Redesigning a minibinder against a Cytochrome P460 domain-containing protein

The target is a Cytochrome P460 domain-containing protein from Hyphomicrobiales, with this sequence: MAKSYTGGKHWAATRWKGFTQVTTQPYVSATHGGRQVQNLVNKIGLNAYKKFDDIKAVPVGSTMAKPSFTVGKDGEAKLGPLFIMEKMTKGFNADTSNWRYAAILPGGNTMGVTKATNSAGVAFCHECHVSGEDNDFLLLAPEEYRVK
The binder is a minibinder of 84 residues, and it starts from this sequence: GEEERRKRELKREIKALREELIELLERVPGIPRHMMIMGRYTVAYALDLEADPNAPLEYLEALKEFLEYMVETVEMFEERQRRQ

The two are predicted to dock like this:
Amino acid sequence: MAKSYTGGKHWAATRWKGFTQVTTQPYVSATHGGRQVQNLVNKIGLNAYKKFDDIKAVPVGSTMAKPSFTVGKDGEAKLGPLFIMEKMTKGFNADTSNWRYAAILPGGNTMGVTKATNSAGVAFCHECHVSGEDNDFLLLAPEEYRVK
Amino acid sequence: GEEERRKRELKREIKALREELIELLERVPGIPRHMMIMGRYTVAYALDLEADPNAPLEYLEALKEFLEYMVETVEMFEERQRRQ
Repeated sequence: MAKSYTGGKHWAATRWKGFTQVTTQPYVSATHGGRQVQNLVNKIGLNAYKKFDDIKAVPVGSTMAKPSFTVGKDGEAKLGPLFIMEKMTKGFNADTSNWRYAAILPGGNTMGVTKATNSAGVAFCHECHVSGEDNDFLLLAPEEYRVK
Repeated sequence: GEEERRKRELKREIKALREELIELLERVPGIPRHMMIMGRYTVAYALDLEADPNAPLEYLEALKEFLEYMVETVEMFEERQRRQ
């Protein structure tokens, strides 16, 4: 539905569609349950993010959105969670290297927000993202799906 | 009242989904590391909320929806393996 995710209270649920898409097409993500995903980045993070494999650090305020979906037997897309990462100021949370994660469900419910509402619901996020430590904890799309 | 009845219903649904997810995670071979991490954390979180008499209604609602997502995700992974 056009209003999916926006029934919730998380600010990114209404703003993520205005982010810049940094993937050329949806791709099957090995890291988000094998669903198809897109990657989008806000203006603050865009220039740094587009260095891709050469990212050292993105600026504070950089926000990445990863909507997910599946294509059903009838060819119709079914939305999955919207995953968010936001680079916070130094001192925000050493346990997540100052990344604030969120997961917003298609119905608008928020599964959790790091150090805020229901943070246990997103504790898994950084556990996966530590594997991208040398890339500022970002797990990138395969090279063939990256914008130039 | 009605809220407490709804919470009991949600906890029953959450328990059923959690048990289904556990069974899938144990049975399905070759689950990717990231899917296993998401699954294990979600199971642990579900157990905590099920045991919490003060768990907020909206947390239970979100968890139920996320568990449905996780079960479906592991089932889809299993189906793809069978098609190879």
The structures and the binding outcomes discussed here are all computed, the latter from a model's own score of the interface; nothing has been measured in a laboratory.

Can you tell me whether phenylalanine 66 to isoleucine improves or worsens binding to the target? It worsens it, by a large margin in the prediction, so the starting design remains the running best. Phe66 sits on the binder's helix 3, where its ring lies against the target's Pro81, Leu105, Met111 and Phe124, a largely greasy group. For Ile66 the model finds no placement that can be trusted, so there are no new contacts to read. Isoleucine is still hydrophobic, but it is smaller and has no ring, and that probably leaves this patch poorly filled.

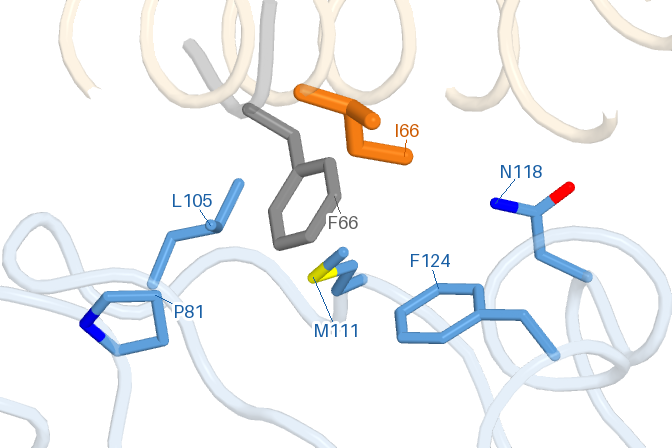
Phenylalanine 66 to isoleucine, with the old side chain in gray, the new one in orange and the target's Pro81, Leu105, Met111, Asn118 and Phe124 in blue. Only one of the repeated predictions is pictured each time, with dashes for its possible hydrogen bonds; the text goes by what most predictions agree on, which may be fewer bonds.

Does tyrosine 45 to proline improve binding to the target? No, it makes predicted binding far worse, and the starting design stays in place. Tyr45, on the binder's helix 2, contacts the target's Met111, Asn118, Ala120 and Gly121, and hydrogen-bonds to Asn118. Pro45 keeps no lasting contact with the target. Elsewhere, the binder's Glu65 gains a hydrogen bond to the target's Asn109, while Tyr59 loses its bond to the backbone of Asn118. Proline fits badly inside a helix, so the likely damage is to helix 2 itself as well as to the contacts of one side chain.

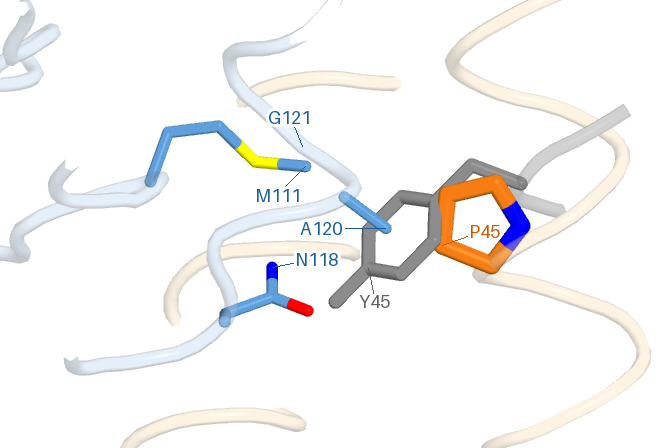
Tyrosine 45 to proline, near the target's Met111, Asn118, Ala120 and Gly121.

Describe how the methionine 35 to histidine variant binds the target compared with the running best. It is predicted to bind about as well as the reference, and with no gain to justify a change, the starting design is kept. Met35, on helix 2, rests against the target's Gly33. His35 touches both Thr31 and Gly33 and hydrogen-bonds to the backbone of Gly33. The binder's Tyr69 and Glu65 also pick up contacts, but Ile37 loses Phe124 and Phe66 loses Pro81. A plausible reading is that new polar contacts in the loop are paid for by lost hydrophobic ones.

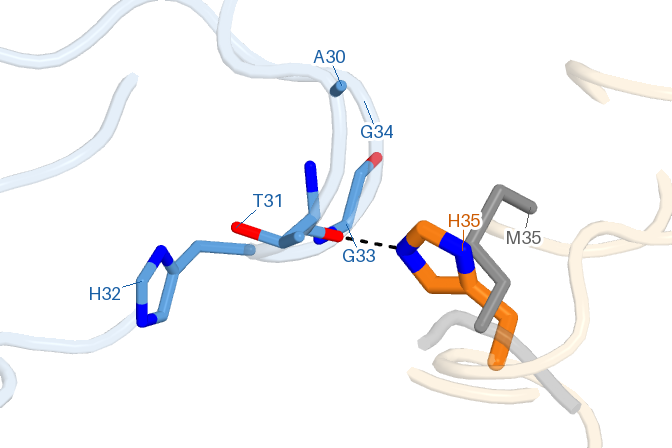
Methionine 35 to histidine, beside the target's loop residues Ala30, Thr31, His32, Gly33 and Gly34.

Following methionine 35 to glutamine together with glutamate 65 to aspartate, how does the binder compare with the running best in its binding to the target? It is predicted to bind worse than the reference, so neither edit is carried forward. Gln35 has only a marginal contact with the target's Gly33, where Met35 had a fuller one. On helix 3, Glu65 contacts Leu105 and hydrogen-bonds to the backbone of Gly107; Asp65 keeps Leu105 but loses that bond. Aspartate has the same charge on a shorter side chain, which may be why it falls short. Still, the two edits come together, and this trial cannot divide the blame.

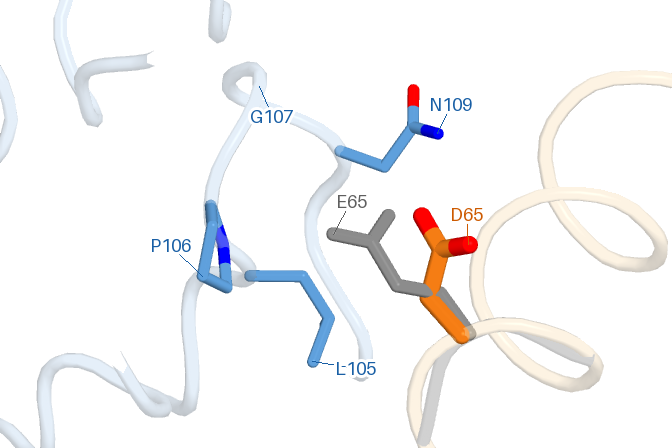
Glutamate 65 to aspartate, one of this trial's two edits, near the target's Leu105, Pro106, Gly107 and Asn109.

Can you tell me whether glutamate 65 to valine together with tyrosine 69 to isoleucine improves or worsens binding to the target? It worsens it, with a large predicted drop, and the starting design holds. Val65 touches the target's Leu105 and Met111 but can no longer hydrogen-bond to the backbone of Gly107. Tyr69, also on helix 3, hydrogen-bonds to the backbone of His32 and contacts Arg35 and Pro81; Ile69 touches His32, Arg35 and Phe83 without any hydrogen bond. The whole binder also shifts on the target, and His34 and Ile37 lose contacts. Both edits swap a polar group for a purely greasy one, and the lost hydrogen bonds probably matter, though the share of each edit stays unknown.

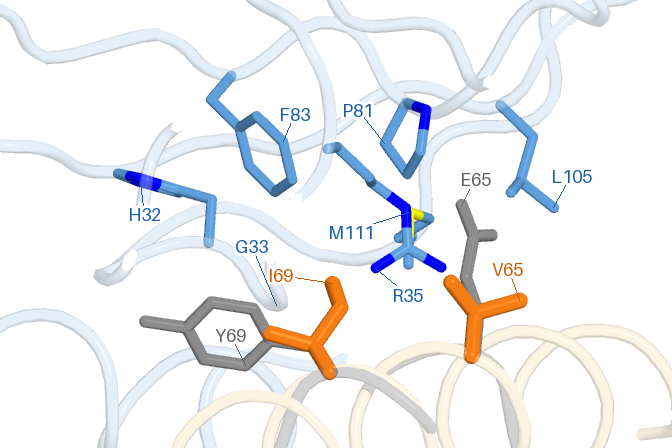
Tyrosine 69 to isoleucine and glutamate 65 to valine, with the old binder laid onto the new pose, near the target's His32, Gly33, Arg35, Pro81, Phe83, Leu105 and Met111.

Does phenylalanine 66 to tyrosine improve binding to the target? No, it makes predicted binding worse, and Phe66 stays. Tyr66 keeps contact with the target's Leu105, Met111 and Phe124 but gives up Pro81, and the binder's Ile37 loses Phe124. Glu65 gains a hydrogen bond to Asn109, which does not rescue the result. The ring is still there, so the added hydroxyl is the likely problem: it is a polar group at a mostly hydrophobic spot.

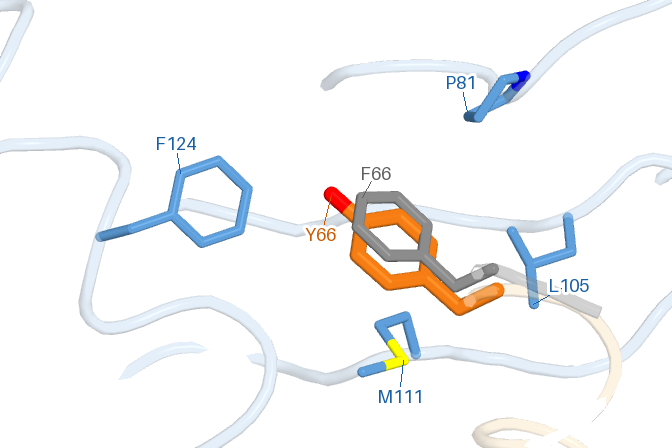
Phenylalanine 66 to tyrosine, against the target's Pro81, Leu105, Met111 and Phe124.

Describe how the alanine 62 to valine variant binds the target compared with the running best. It is predicted to bind more weakly than the reference, so the alanine is kept. Ala62, on helix 3, only grazes the target's Leu105, Asn109, Thr110 and Met111. Val62 makes firmer contact with Asn109 and Met111, yet Glu65 loses its hydrogen bond to the backbone of Gly107 and Phe66 loses Pro81. The extra bulk perhaps disturbs these neighbors, which would make it a poor trade.

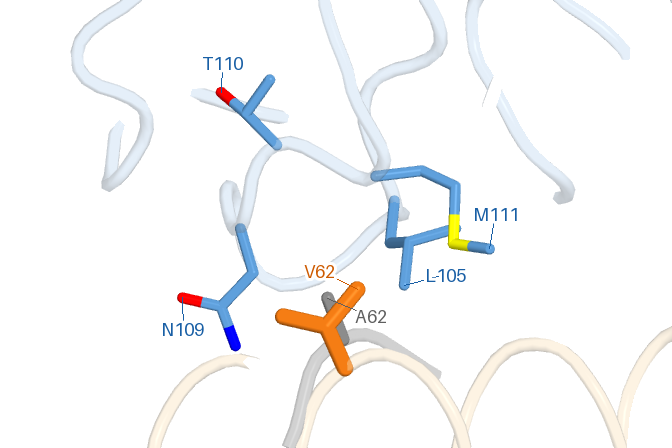
Alanine 62 to valine, near the target's Leu105, Asn109, Thr110 and Met111.

Following tyrosine 69 to glutamine, how does the binder compare with the running best in its binding to the target? It is predicted to bind far worse than the reference, and Tyr69 stays. Gln69 hydrogen-bonds to the target's Arg35 and still touches Pro81, but the bond to the backbone of His32 is gone. Ile37, Tyr45 and Tyr59 each lose a contact as well, while Glu65 gains Asn109 and Glu72 gains Lys78. Glutamine can hydrogen-bond, but it has no aromatic ring, and that is a likely part of the loss.

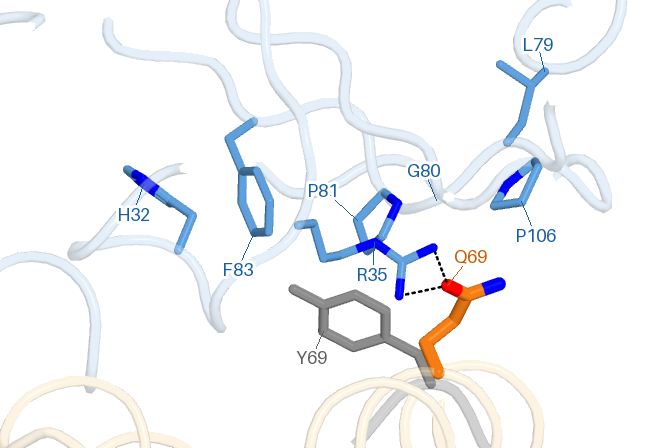
Tyrosine 69 to glutamine, near the target's His32, Arg35, Leu79, Gly80, Pro81, Phe83 and Pro106.

Can you tell me whether tyrosine 69 to lysine improves or worsens binding to the target? It worsens it, again by a large predicted margin, and the running best is unchanged. The model offers no reliable placement for Lys69, so only the old contacts can be discussed: the backbone of His32, Arg35 and Pro81. Lysine brings a positive charge close to the target's Arg35, which is also positive, and repulsion between them is a reasonable suspicion on top of the missing ring.

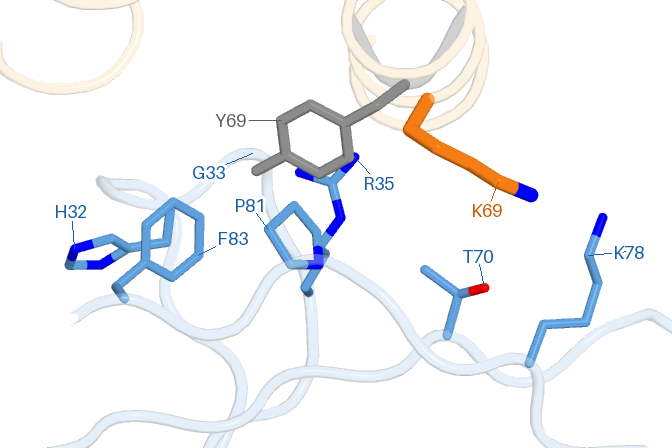
Tyrosine 69 to lysine, near the target's His32, Gly33, Arg35, Thr70, Lys78, Pro81 and Phe83.

Does tyrosine 69 to threonine improve binding to the target? No, it makes predicted binding far worse, so the tyrosine remains. Here too the model gives no dependable pose. Threonine keeps a hydroxyl but is much smaller and has no ring, so it probably cannot cover the same ground between His32, Arg35 and Pro81 of the target.

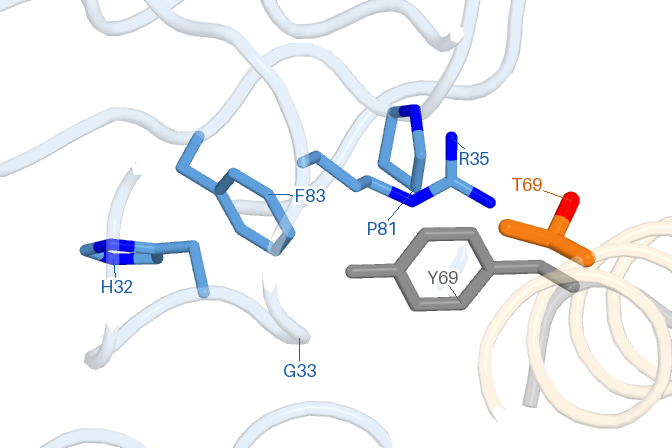
Tyrosine 69 to threonine, near the target's His32, Gly33, Arg35, Pro81 and Phe83.

Describe how the proline 32 to glutamate variant binds the target compared with the running best. It is predicted to bind much as the reference does, and the starting design is retained. Pro32 lies in a loop of the binder and has no lasting contact with the target. Glu32 comes only lightly up to the target's Ala30, which offers its charge no partner. Ile37 loses Phe124 and Tyr59 loses its bond to the backbone of Asn118, yet the prediction hardly moves.

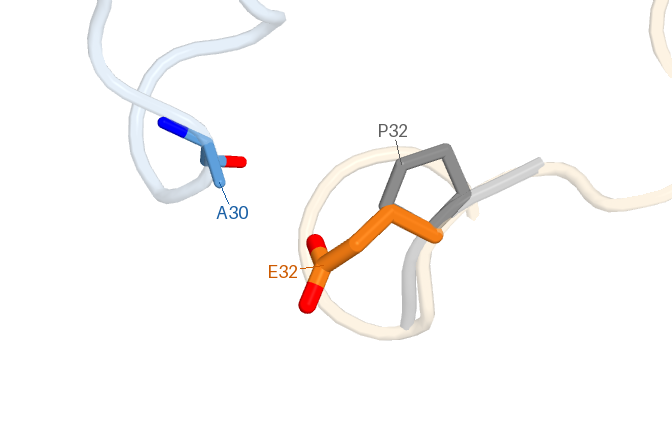
Proline 32 to glutamate, near the target's Ala30.

Following tyrosine 45 to isoleucine, how does the binder compare with the running best in its binding to the target? It is predicted to bind better than the reference, and it becomes the new running best. This is surprising on contacts alone: Ile45 touches only the target's Ala120, giving up Met111, Asn118, Gly121 and the hydrogen bond to Asn118. The binder's Ala62 now contacts Met111 and Glu65 bonds to Asn109, while Phe66 loses Pro81. Perhaps a compact greasy side chain simply suits Ala120 better, but the contacts do not settle the matter.

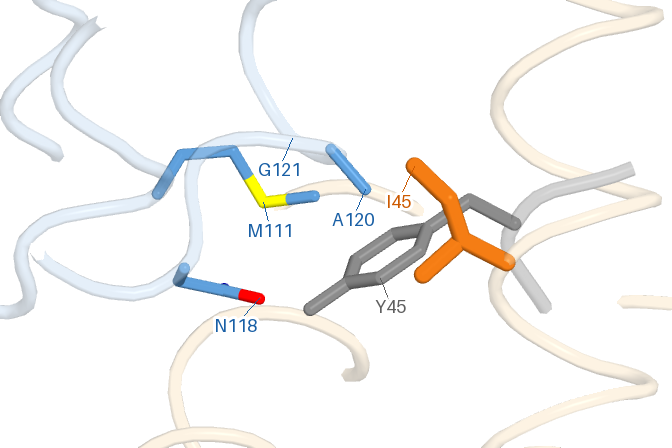
Tyrosine 45 to isoleucine, near the target's Met111, Asn118, Ala120 and Gly121.

Can you tell me whether threonine 73 to asparagine improves or worsens binding to the target? It improves it, according to the prediction, and the edit joins Ile45 in the running best. Thr73, on helix 3, contacts the target's Gly33 and hydrogen-bonds to Arg35. Asn73 does exactly the same, so the listed contacts do not explain the gain. What can be said is that a polar side chain able to bond with Arg35 is preserved.

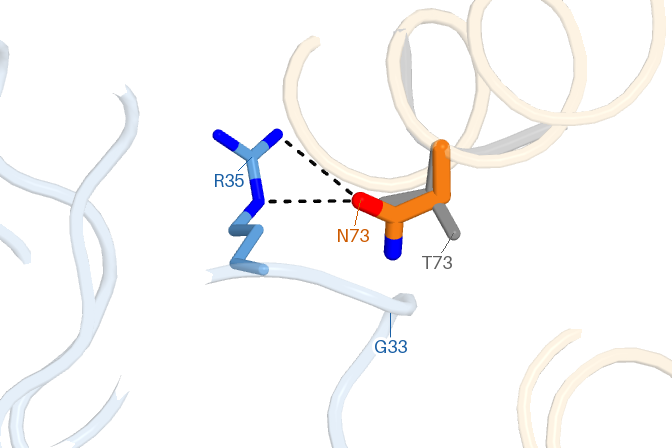
Threonine 73 to asparagine, near the target's Gly33 and Arg35.

Does glutamate 58 to leucine improve binding to the target? No, it makes predicted binding far worse, and the running best keeps Glu58. This residue, on helix 3, has no lasting contact with the target, and the model finds no trustworthy pose for the leucine variant. The contacts therefore give no reason for so large a drop. It is a useful warning that a position without contacts is not automatically free to change.

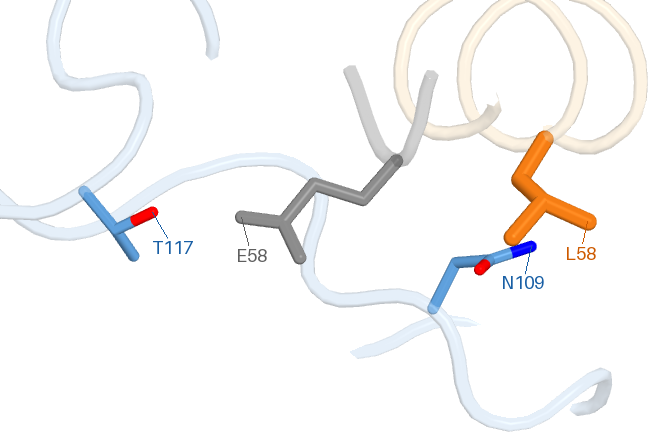
Glutamate 58 to leucine, with the variant laid onto the earlier design's pose, near the target's Asn109 and Thr117.

Describe how the variant with methionine 35 to leucine and methionine 76 to isoleucine binds the target compared with the running best. It is predicted to bind more tightly than the reference, and both edits are carried forward. Leu35 makes a slighter contact with the target's Gly33 than Met35 did. On helix 3, Met76 contacts Thr70, whereas Ile76 contacts Arg35 instead. Both positions stay hydrophobic, but the contacts do not clearly account for the gain, and neither edit can claim it alone.

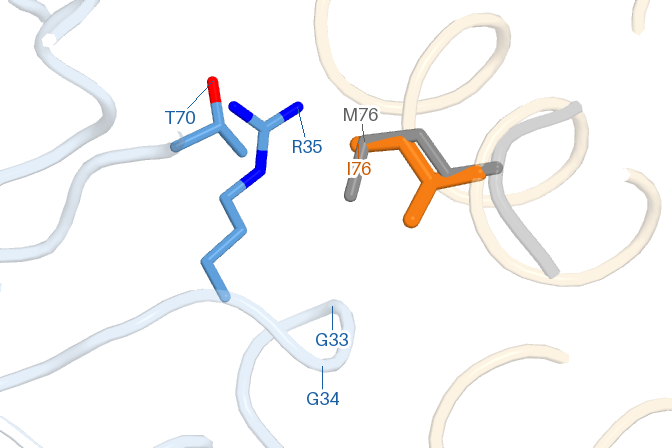
Methionine 76 to isoleucine, one of this trial's two edits, near the target's Gly33, Gly34, Arg35 and Thr70.

Following histidine 34 to aspartate together with isoleucine 45 to tyrosine, how does the binder compare with the running best in its binding to the target? It is predicted to bind far worse than the reference, so His34 and Ile45 both stay. His34, on helix 2, hydrogen-bonds to the backbone of the target's Ala30 and Gly33 and contacts Thr31. Asp34 keeps Thr31 and adds Cys128, but loses both bonds. Tyr45 recovers its old contacts with Met111, Asn118, Ala120 and Gly121, and the variant still falls behind. The shorter, negatively charged aspartate probably cannot replace the histidine, though the restored tyrosine may share the blame.

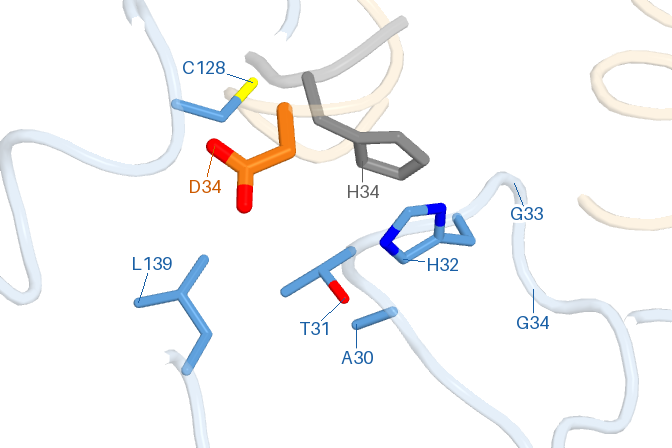
Histidine 34 to aspartate, one of this trial's two edits, near the target's Ala30, Thr31, His32, Gly33, Gly34, Cys128 and Leu139.

The overall best is therefore the starting design with four changes, Leu35, Ile45, Asn73 and Ile76, and it is predicted to bind far better than the start. Its sequence is: GEEERRKRELKREIKALREELIELLERVPGIPRHLMIMGRYTVAIALDLEADPNAPLEYLEALKEFLEYMVENVEIFEERQRRQ

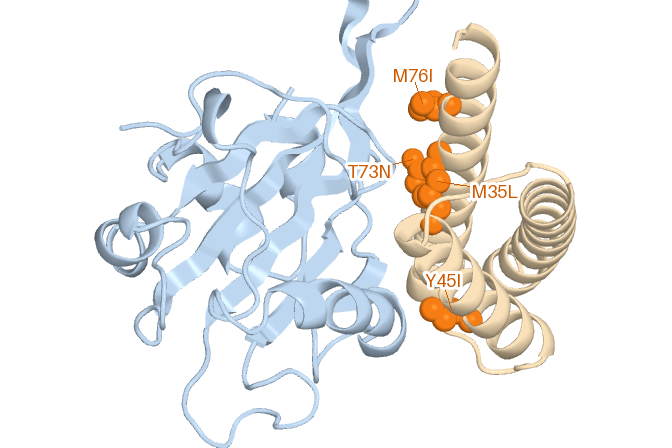
The whole final complex, with the target in pale blue, the binder in pale orange and the side chains that differ from the start as orange spheres.

What, then, does this target want from a binder? The predictions favor an aromatic, purely hydrophobic side chain at position 66, against the target's Leu105, Met111 and Phe124: isoleucine and tyrosine both do worse than phenylalanine. They favor tyrosine at 69, which combines a ring with a hydrogen bond to the backbone of His32; glutamine, lysine and threonine each cost a great deal, and isoleucine fails in company with another edit. At 45, beside Ala120, isoleucine is preferred to tyrosine, and proline is to be avoided. At 62, a small alanine does better than valine.

Around the loop that holds Gly33 and Arg35, asparagine at 73 is favored over threonine. Leucine at 35 and isoleucine at 76 are favored as a pair, while histidine at 35 is neutral. Glutamate at 65, which bonds to the backbone of Gly107, and histidine at 34 both look worth keeping, but their replacements were tried only alongside other edits, so that advice is less certain. Glutamate 72, which forms salt bridges with Arg35 and Lys78 in the final model, suggests that negative charge suits that spot, though no trial tests it. Finally, be wary of replacing glutamate 58 with leucine, even though the contacts cannot say why.